# Designing a nanobody against the DOMON domain of tyramine beta-hydroxylase

Target, the DOMON domain of Caenorhabditis elegans tyramine beta-hydroxylase: TNVTVKWHTDYERQLVDFSIWFGASTPDVLFLGFSDFGDTNNSDVLMYYNSKKEIKDAYTNRDFKITSDLQQDFQLLRKRKDHIVVRRKLTTCDSRDYAFLPGTTQFYIAAS

Starting nanobody: QVQLVESGGALVQPGGSLRLSCAASGFTSSLYIMRWYRQAPGKEREWVAGILSAAGRISYEDSVKGRFTISRDDARNTVYLQMNSLKPEDTAVYYCAKNDFTEDRPLYDYWGQGTQVTVSS

Here is the predicted structure of the unmutated complex.
């Protein structure tokens, strides 16, 4: 799978948009994780389910147990055959969420 | 339905090695999380190691780091736990658990029945 992720930060509004392009084939499920470089036992997780065009917020600890996020931090802004756009705040009131700062936040992606 | 079967448990001497297998059937997704747990008699089940498949992320509990290695063979639908430098405190029933992120059960864990590892002279 050749998924491409681009992002744009609006510091005035404290928002970040992720544009996620699926490449040659549309996935059944897309897993996007966010963690700090070199020092995270946690990941903020977004799962995108293509059949219903829906997202689910979750998080993990070092044990890889996936737990539902009680507050939904991501908003699905656009859904197309070849890509989606999701938005969240750079920071939230949820103590488990990461602040998205240039140079410190890493992400990883997996698709089926 | 997904079924998980652990195998490879045995009686070994301290310092020995074992390789455990967790074979899955009824499941075809390339995106999954597989975790190993262990439970000694009278104790709570504890996490040992985990792998997120397509992203290649692996994590270990501190007491096994450097001695245990998780790996996978997707062609055989199997995840392995290579255990080296075994100690008596590693004695336990080892379980695998799998989450395949299906839309119907996105956070559901499937569990195997366990395989016994005994480290004793």
């Amino acid at each position: 799978t050749n998924v491409t992720v681009k992002w744009h930060t609006d510091y005035e509004r404290q928002l970040v948009d992720f544009s996620i392009w699926f490449g040659a084939s549309t996935p059944d499920v897309l897993f996007l994780g966010f963690s700090d470089f070199g020092d995270t036992n946690n990941s903020d997780v977004l799962m995108y389910y293509n059949s219903k065009k829906e997202i689910k917020d979750a998080y993990t600890n070092r044990d890889f147990k996936i737990t539902s996020d009680l507050q939904q931090d991501f908003q699905l802004l656009r859904k197309r055959k070849d890509h989606i756009v999701v938005r969240r705040k750079l920071t939230t009131c949820d103590s488990r969420d990461y602040a998205f700062l240039p140079g410190t936040t890493q992400f990883y992606i997996a698709a089926s | 339905q997904v079924q998980l079967v652990e195998s490879g448990g045995a009686l070994v001497q301290p310092g020995g090695s074992l390789r455990l297998s967790c074979a899955a059937s009824g499941f075809t997704s390339s995106l999954y999380i597989m975790r190993w747990y262990r439970q000694a008699p009278g104790k709570e089940r504890e996490w040992v190691a985990g792998i997120l498949s397509a992203a290649g992320r692996i994590s270990y509990e501190d007491s096994v780091k450097g001695r245990f290695t998780i790996s996978r063979d997707d062609a055989r639908n199997t995840v392995y736990l290579q255990m080296n430098s075994l100690k008596p405190e590693d004695t336990a029933v080892y379980y695998c658990a799998k989450n395949d992120f299906t839309e119907d059960r996105p956070l559901y864990d499937y569990w195997g029945q366990g395989t016994q590892v005994t480290v004793s002279s």

The site lies mostly on the target's strands, which offer hydrophobic and aromatic side chains such as Val29, Phe31, Met47, Tyr49, Phe64, Ile66 and Tyr108. Its charged residues include Arg62 and Asp63, in a loop, and Lys65.

Every effect on binding described here comes from a calculation on modelled structures, not from an experiment. Numbering is sequential along each chain, and mutations are always in the binder. Each variant is built on and compared with the working design, the best one so far.

## 1. S29N, G50Y and L107N

Q: Binder Ser29 grazes target Ser112, Gly50 grazes target Phe64, and Leu107 rests on target Ile66 and Ser68. What do S29N, G50Y and L107N do together?

A: Predicted binding is essentially unchanged, and the starting design stays. Asn29 has no stable partner, Tyr50 lies against target Arg62, Asp63 and Phe64, and Asn107 keeps target Ile66, hydrogen-bonding to its backbone. Gains and losses may cancel.

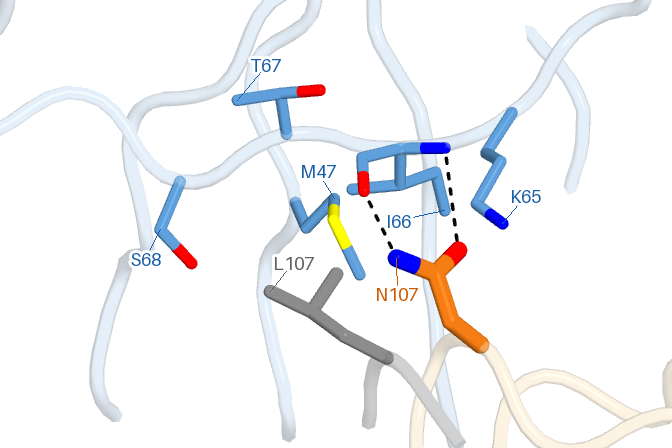
L107N near target Met47, Ile66 and Ser68, with the old side chain gray, the new one orange and target residues blue. The close-ups each come from a single predicted structure, whose polar contacts are dashed; the discussion ignores those that don't recur across predictions.

## 2. I58T

Q: Ile58, in CDR2, only brushes target Phe64. How does I58T fare?

A: It ranks about level and is not kept. Threonine makes the same glancing contact, suggesting that this side chain contributes little.

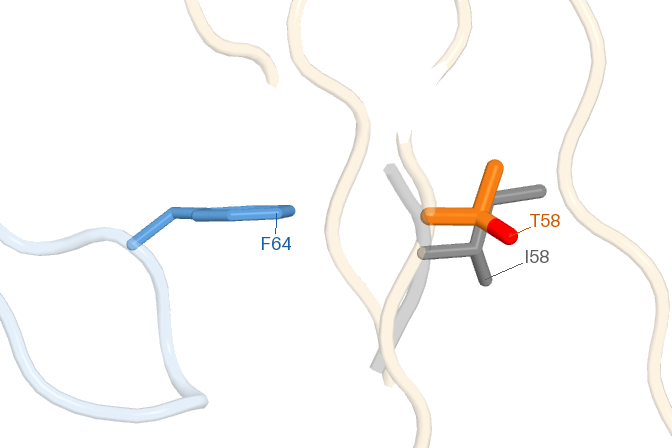
I58T beside target Phe64.

## 3. E103D

Q: Glu103, in CDR3, lies against target Tyr49 and Lys52, hydrogen-bonds to target Ser51 and sits near the like-charged target Glu54. What follows from shortening it with E103D?

A: Computed binding goes down, so glutamate stays. Asp103 hardly reaches target Tyr49, and binder Phe101 loses its backbone hydrogen bond to that tyrosine. The cost may come from this wider loosening of the loop.

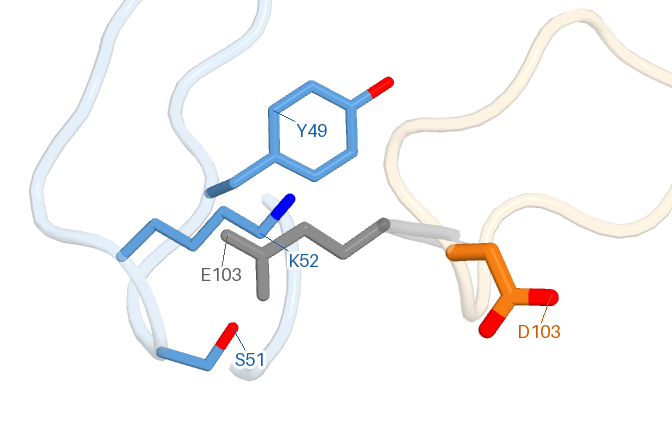
E103D with target Tyr49, Ser51 and Lys52.

## 4. R35W, G50R and A54M

Q: In CDR1, Arg35 leans on target Phe64 and Lys65. In CDR2, Gly50 skims target Phe64 and Ala54 meets target Ala110. What happens with R35W, G50R and A54M?

A: The variant comes out far behind in the prediction and is dropped. It cannot be placed reliably on the target, so its contacts are unknown. Three larger side chains may crowd the interface, but none can be blamed individually.

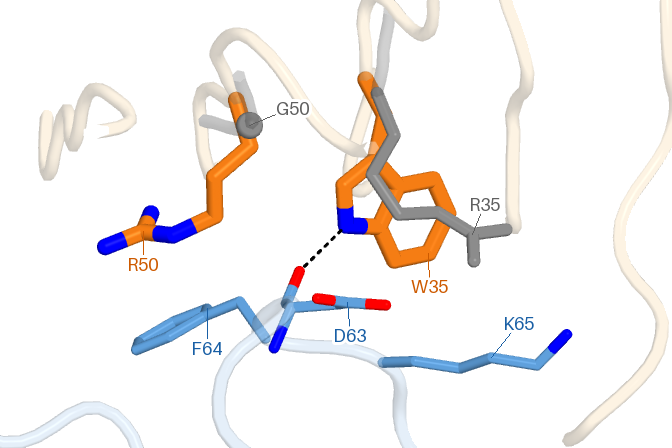
R35W and G50R with target Asp63, Phe64 and Lys65.

## 5. A54G

Q: The methyl group of binder Ala54 sits against target Ala110. What does removing it with A54G do?

A: Predicted binding is slightly improved, and A54G enters the working design. Gly54 only grazes target Ala110, so no added contact explains the gain. Glycine's backbone freedom may help CDR2 settle.

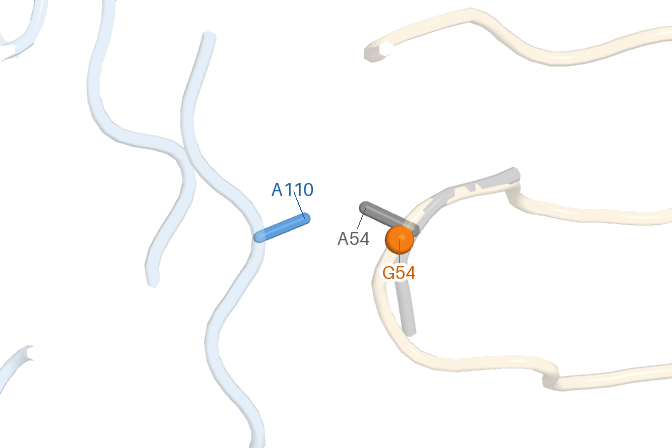
A54G beside target Ala110.

## 6. F101I

Q: Phe101, in CDR3, covers target Phe31, Met47 and Ile66. How does F101I compare?

A: The mutation is predicted to be harmless but is not adopted. Of those three partners, isoleucine keeps only Phe31, while binder Trp47 and Arg57 pick up target Asn41 and Gly38, respectively. A smaller hydrophobic side chain seems sufficient here.

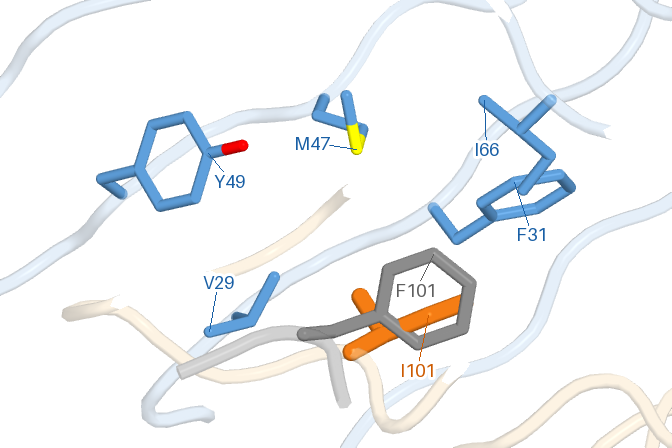
F101I among target Phe31, Met47, Tyr49 and Ile66.

## 7. L107Y

Q: Leu107, in CDR3, touches target Ile66 and Ser68. What is the effect of L107Y?

A: Computed binding goes up, and the mutation is carried forward. Tyrosine retains both partners and adds target Met47 and Thr67. Its broad ring probably covers this stretch of strand surface more fully than leucine can.

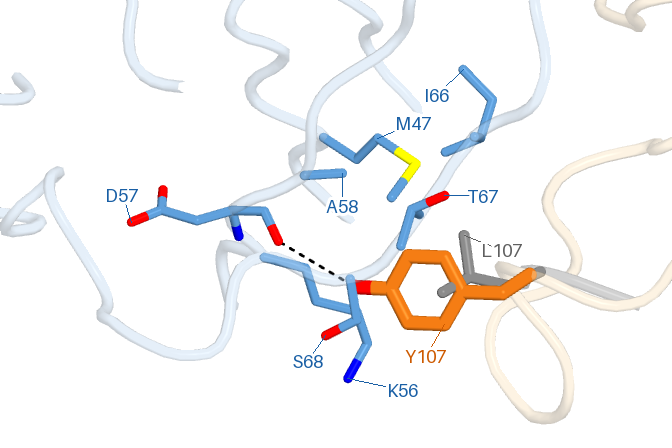
L107Y with target Met47, Ile66, Thr67 and Ser68.

## 8. S30R

Q: Ser30, in CDR1, makes only faint contact with target Ala111 and Ser112. What does S30R change?

A: The ranking hardly moves, and serine stays. Arg30 finds no lasting partner, so its long, charged side chain probably faces solvent.

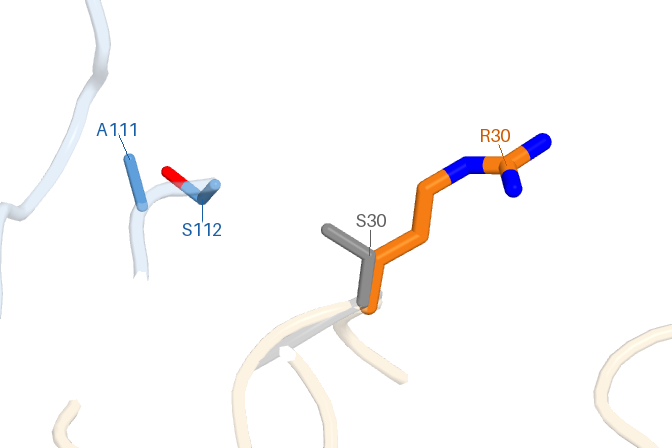
S30R near target Ala111 and Ser112.

## 9. L31S

Q: Leu31, in CDR1, nestles among target Val29, Phe31, Ala110 and Ser112. How does L31S turn out?

A: Predicted binding is reduced, so leucine is retained. Ser31 hydrogen-bonds to the backbone of target Ala111 and Ser112 but gives up the nonpolar packing. Those bonds, which compete with water, apparently do not repay the loss.

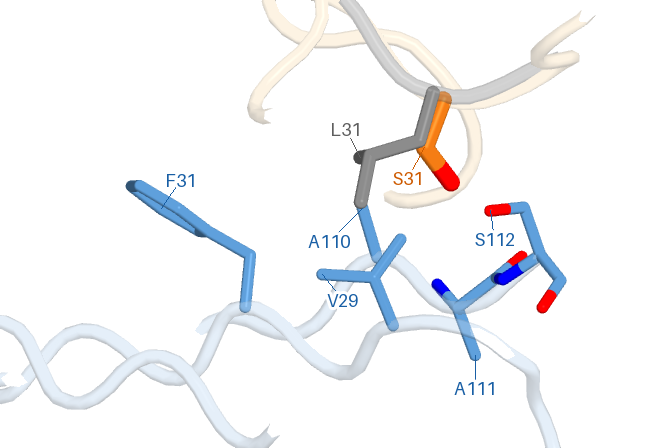
L31S with target Val29, Phe31, Ala110, Ala111 and Ser112.

## 10. I58W

Q: Binder Ile58 still just skims target Phe64. What comes of enlarging it with I58W?

A: The variant comes out about even in the prediction and is set aside. Trp58 merely brushes target Thr40, while other contacts shift around it. As with threonine, the position appears too peripheral to matter much.

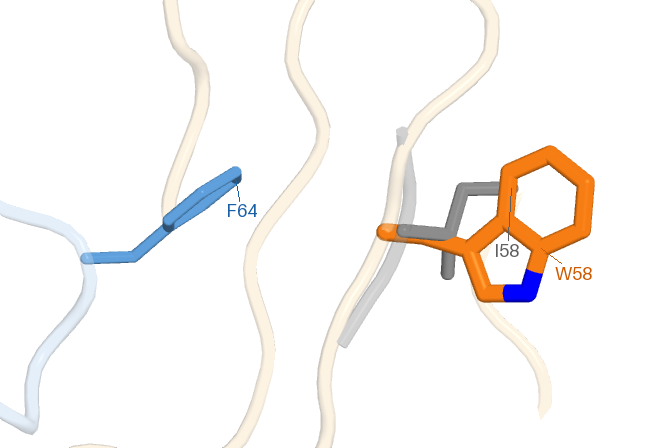
I58W near target Phe64.

## 11. E103D

Q: Binder Glu103 still contacts target Tyr49, Ser51 and Lys52. What does E103D do now that the working design carries A54G and L107Y?

A: This time predicted binding is about unchanged, and the working design stays as it is. Asp103 remains against target Tyr49 and forms a salt bridge with target Lys52. The effect of shortening this side chain seems to depend on the rest of the binder.

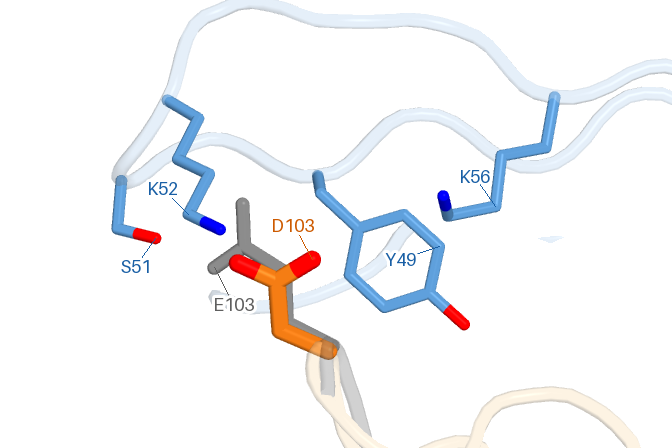
E103D with target Tyr49, Ser51, Lys52 and Lys56.

## 12. G54V

Q: Binder Gly54 lightly touches target Ala110. Where does G54V rank?

A: It ranks lower and is discarded. Val54 reaches target Tyr108, but binder Leu52 and Arg57 both lose that ring. Valine branches close to the backbone and may reshape CDR2 at its neighbours' expense.

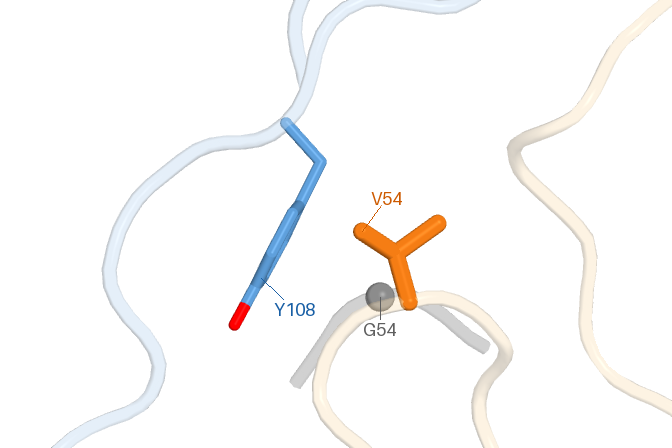
G54V beside target Tyr108, with the old binder laid onto the new pose.

## 13. Y107R

Q: Binder Tyr107 spans target Met47, Ile66, Thr67 and Ser68. What happens with Y107R?

A: Computed binding goes down sharply, and tyrosine stays. Of those partners, Arg107 keeps only Ser68, with a hydrogen bond, and binder Arg35 comes away from target Phe64 and Lys65. A charged group probably suits this nonpolar patch poorly: leucine, asparagine and tyrosine all hold on to target Ile66, whereas arginine does not.

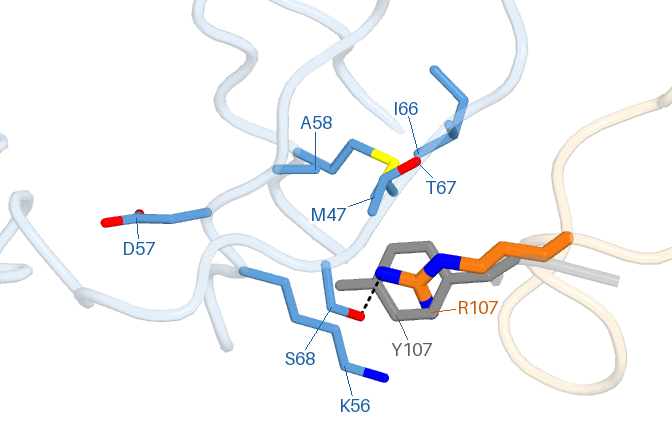
Y107R with target Met47, Ile66, Thr67 and Ser68.

## 14. G54L

Q: With binder Gly54 just within reach of target Ala110, how does G54L fare?

A: It is predicted to be harmless, though glycine is kept. Leu54 only grazes target Ala110 and Ala111, and the contacts with target Tyr108 survive. Size alone therefore seems not to explain valine's penalty, and shape is the likelier cause.

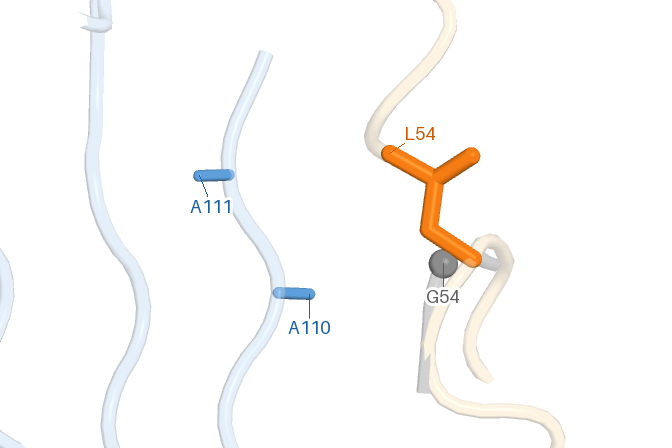
G54L near target Ala110 and Ala111.

## 15. I51L, A55W and S59F

Q: In CDR2, Ile51 brushes target Phe64, and Ala55 skims target Tyr108, Ile109 and Ala110. Binder Ser59 touches target Phe64 and hydrogen-bonds to the backbone of target Arg62. What do I51L, A55W and S59F do?

A: Together they come out behind in the prediction and are dropped. Leu51 changes little, Trp55 settles onto the three residues alanine skimmed, and Phe59 trades serine's contacts for target Thr40. Binder Leu31 and Leu52 both lose target Phe31. That loss, or the missing serine hydrogen bond, may outweigh the new packing, but no single mutation is isolated.

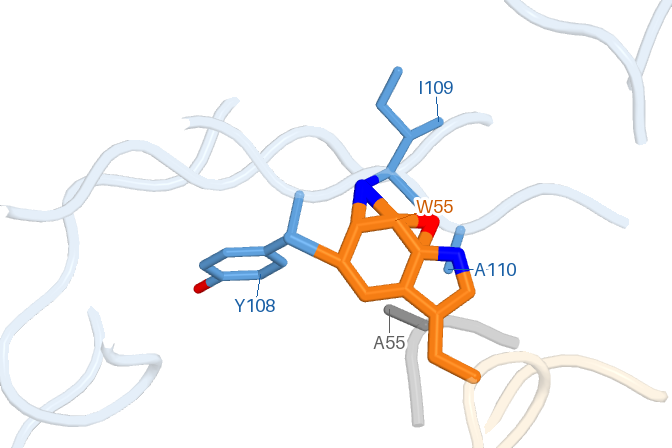
A55W with target Tyr108, Ile109 and Ala110.

## 16. R35Y

Q: Binder Arg35 lies along target Asp63, Phe64 and Lys65, close to the lysine's positive charge. What is the result of R35Y?

A: The mutation is predicted to be very harmful, so arginine remains. Tyr35 keeps target Phe64 and Lys65 but not Asp63, and binder Ile33 and Ser59 lose target Phe64. A flexible, positive side chain near the aspartate may matter more than relief from the like charge.

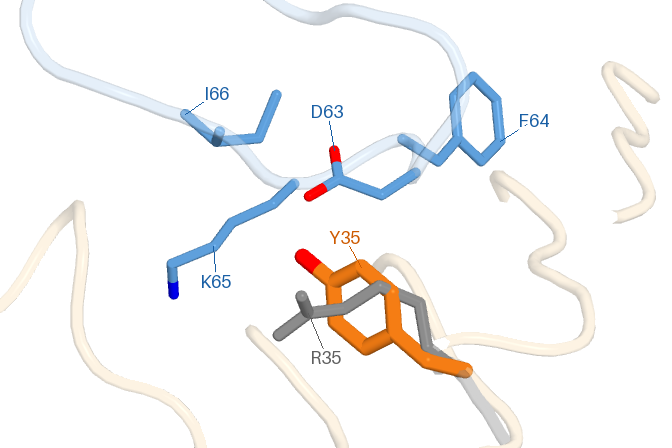
R35Y with target Asp63, Phe64, Lys65 and Ile66.

## 17. S30R, F101I and E103D

Q: Binder Ser30 grazes target Ala111 and Ser112, Phe101 covers target Phe31, Met47 and Ile66, and Glu103 contacts target Tyr49, Ser51 and Lys52. How do S30R, F101I and E103D behave in combination?

A: The variant comes out ahead in the prediction and becomes the working design. Arg30 has no stable partner, Ile101 keeps target Phe31 and Met47 plus the backbone hydrogen bond to target Tyr49, and Asp103 only brushes that tyrosine. Elsewhere in the binder, Arg57 gains target Thr40, Ser59 hydrogen-bonds to target Asn41, and Asn99 meets target Ile66. None of these mutations ranks higher when tried singly, so the gain may reflect a joint adjustment of the fit.

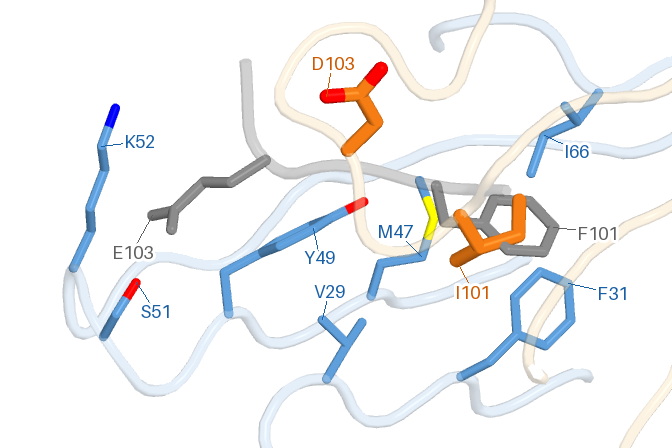
F101I and E103D with target Phe31, Met47, Tyr49, Lys52 and Ile66.

## The final design and what the target wants

The best design overall carries S30R, A54G, F101I, E103D and L107Y. It ranks far higher than the start, and its interface is predicted with moderate confidence.

Final nanobody: QVQLVESGGALVQPGGSLRLSCAASGFTSRLYIMRWYRQAPGKEREWVAGILSGAGRISYEDSVKGRFTISRDDARNTVYLQMNSLKPEDTAVYYCAKNDITDDRPYYDYWGQGTQVTVSS

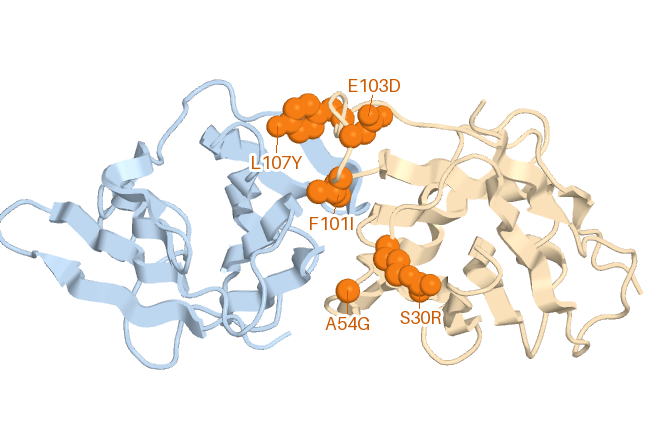
The whole final complex, with the target pale blue, the binder pale orange and side chains that differ from the start as orange spheres.

The predictions favor broad nonpolar coverage of the target's strands. Tyrosine at binder position 107 gives the clearest single gain, spreading over target Met47 and Ile66 through Ser68. Binder Leu31 covers target Val29 and Ala110, while binder Ile33, Leu52 and Ile101 gather around target Phe31. Position 101 accepts either isoleucine or phenylalanine.

They also favor keeping binder Arg35 along target Asp63, Phe64 and Lys65. Nearby, binder Tyr37 and Trp47 hydrogen-bond to target Asp63, and binder Asp109 forms a salt bridge with target Lys65, though no variant tests these three. Glycine has a slight edge at binder position 54, positions 30 and 58 tolerate the changes tried, and aspartate at 103 depends on context.

The predictions argue against serine at 31, tyrosine at 35, valine at 54 and arginine at 107. In each case, established packing on the target's hydrophobic and aromatic residues is lost, and new contacts, hydrogen bonds included, appear not to make up for it.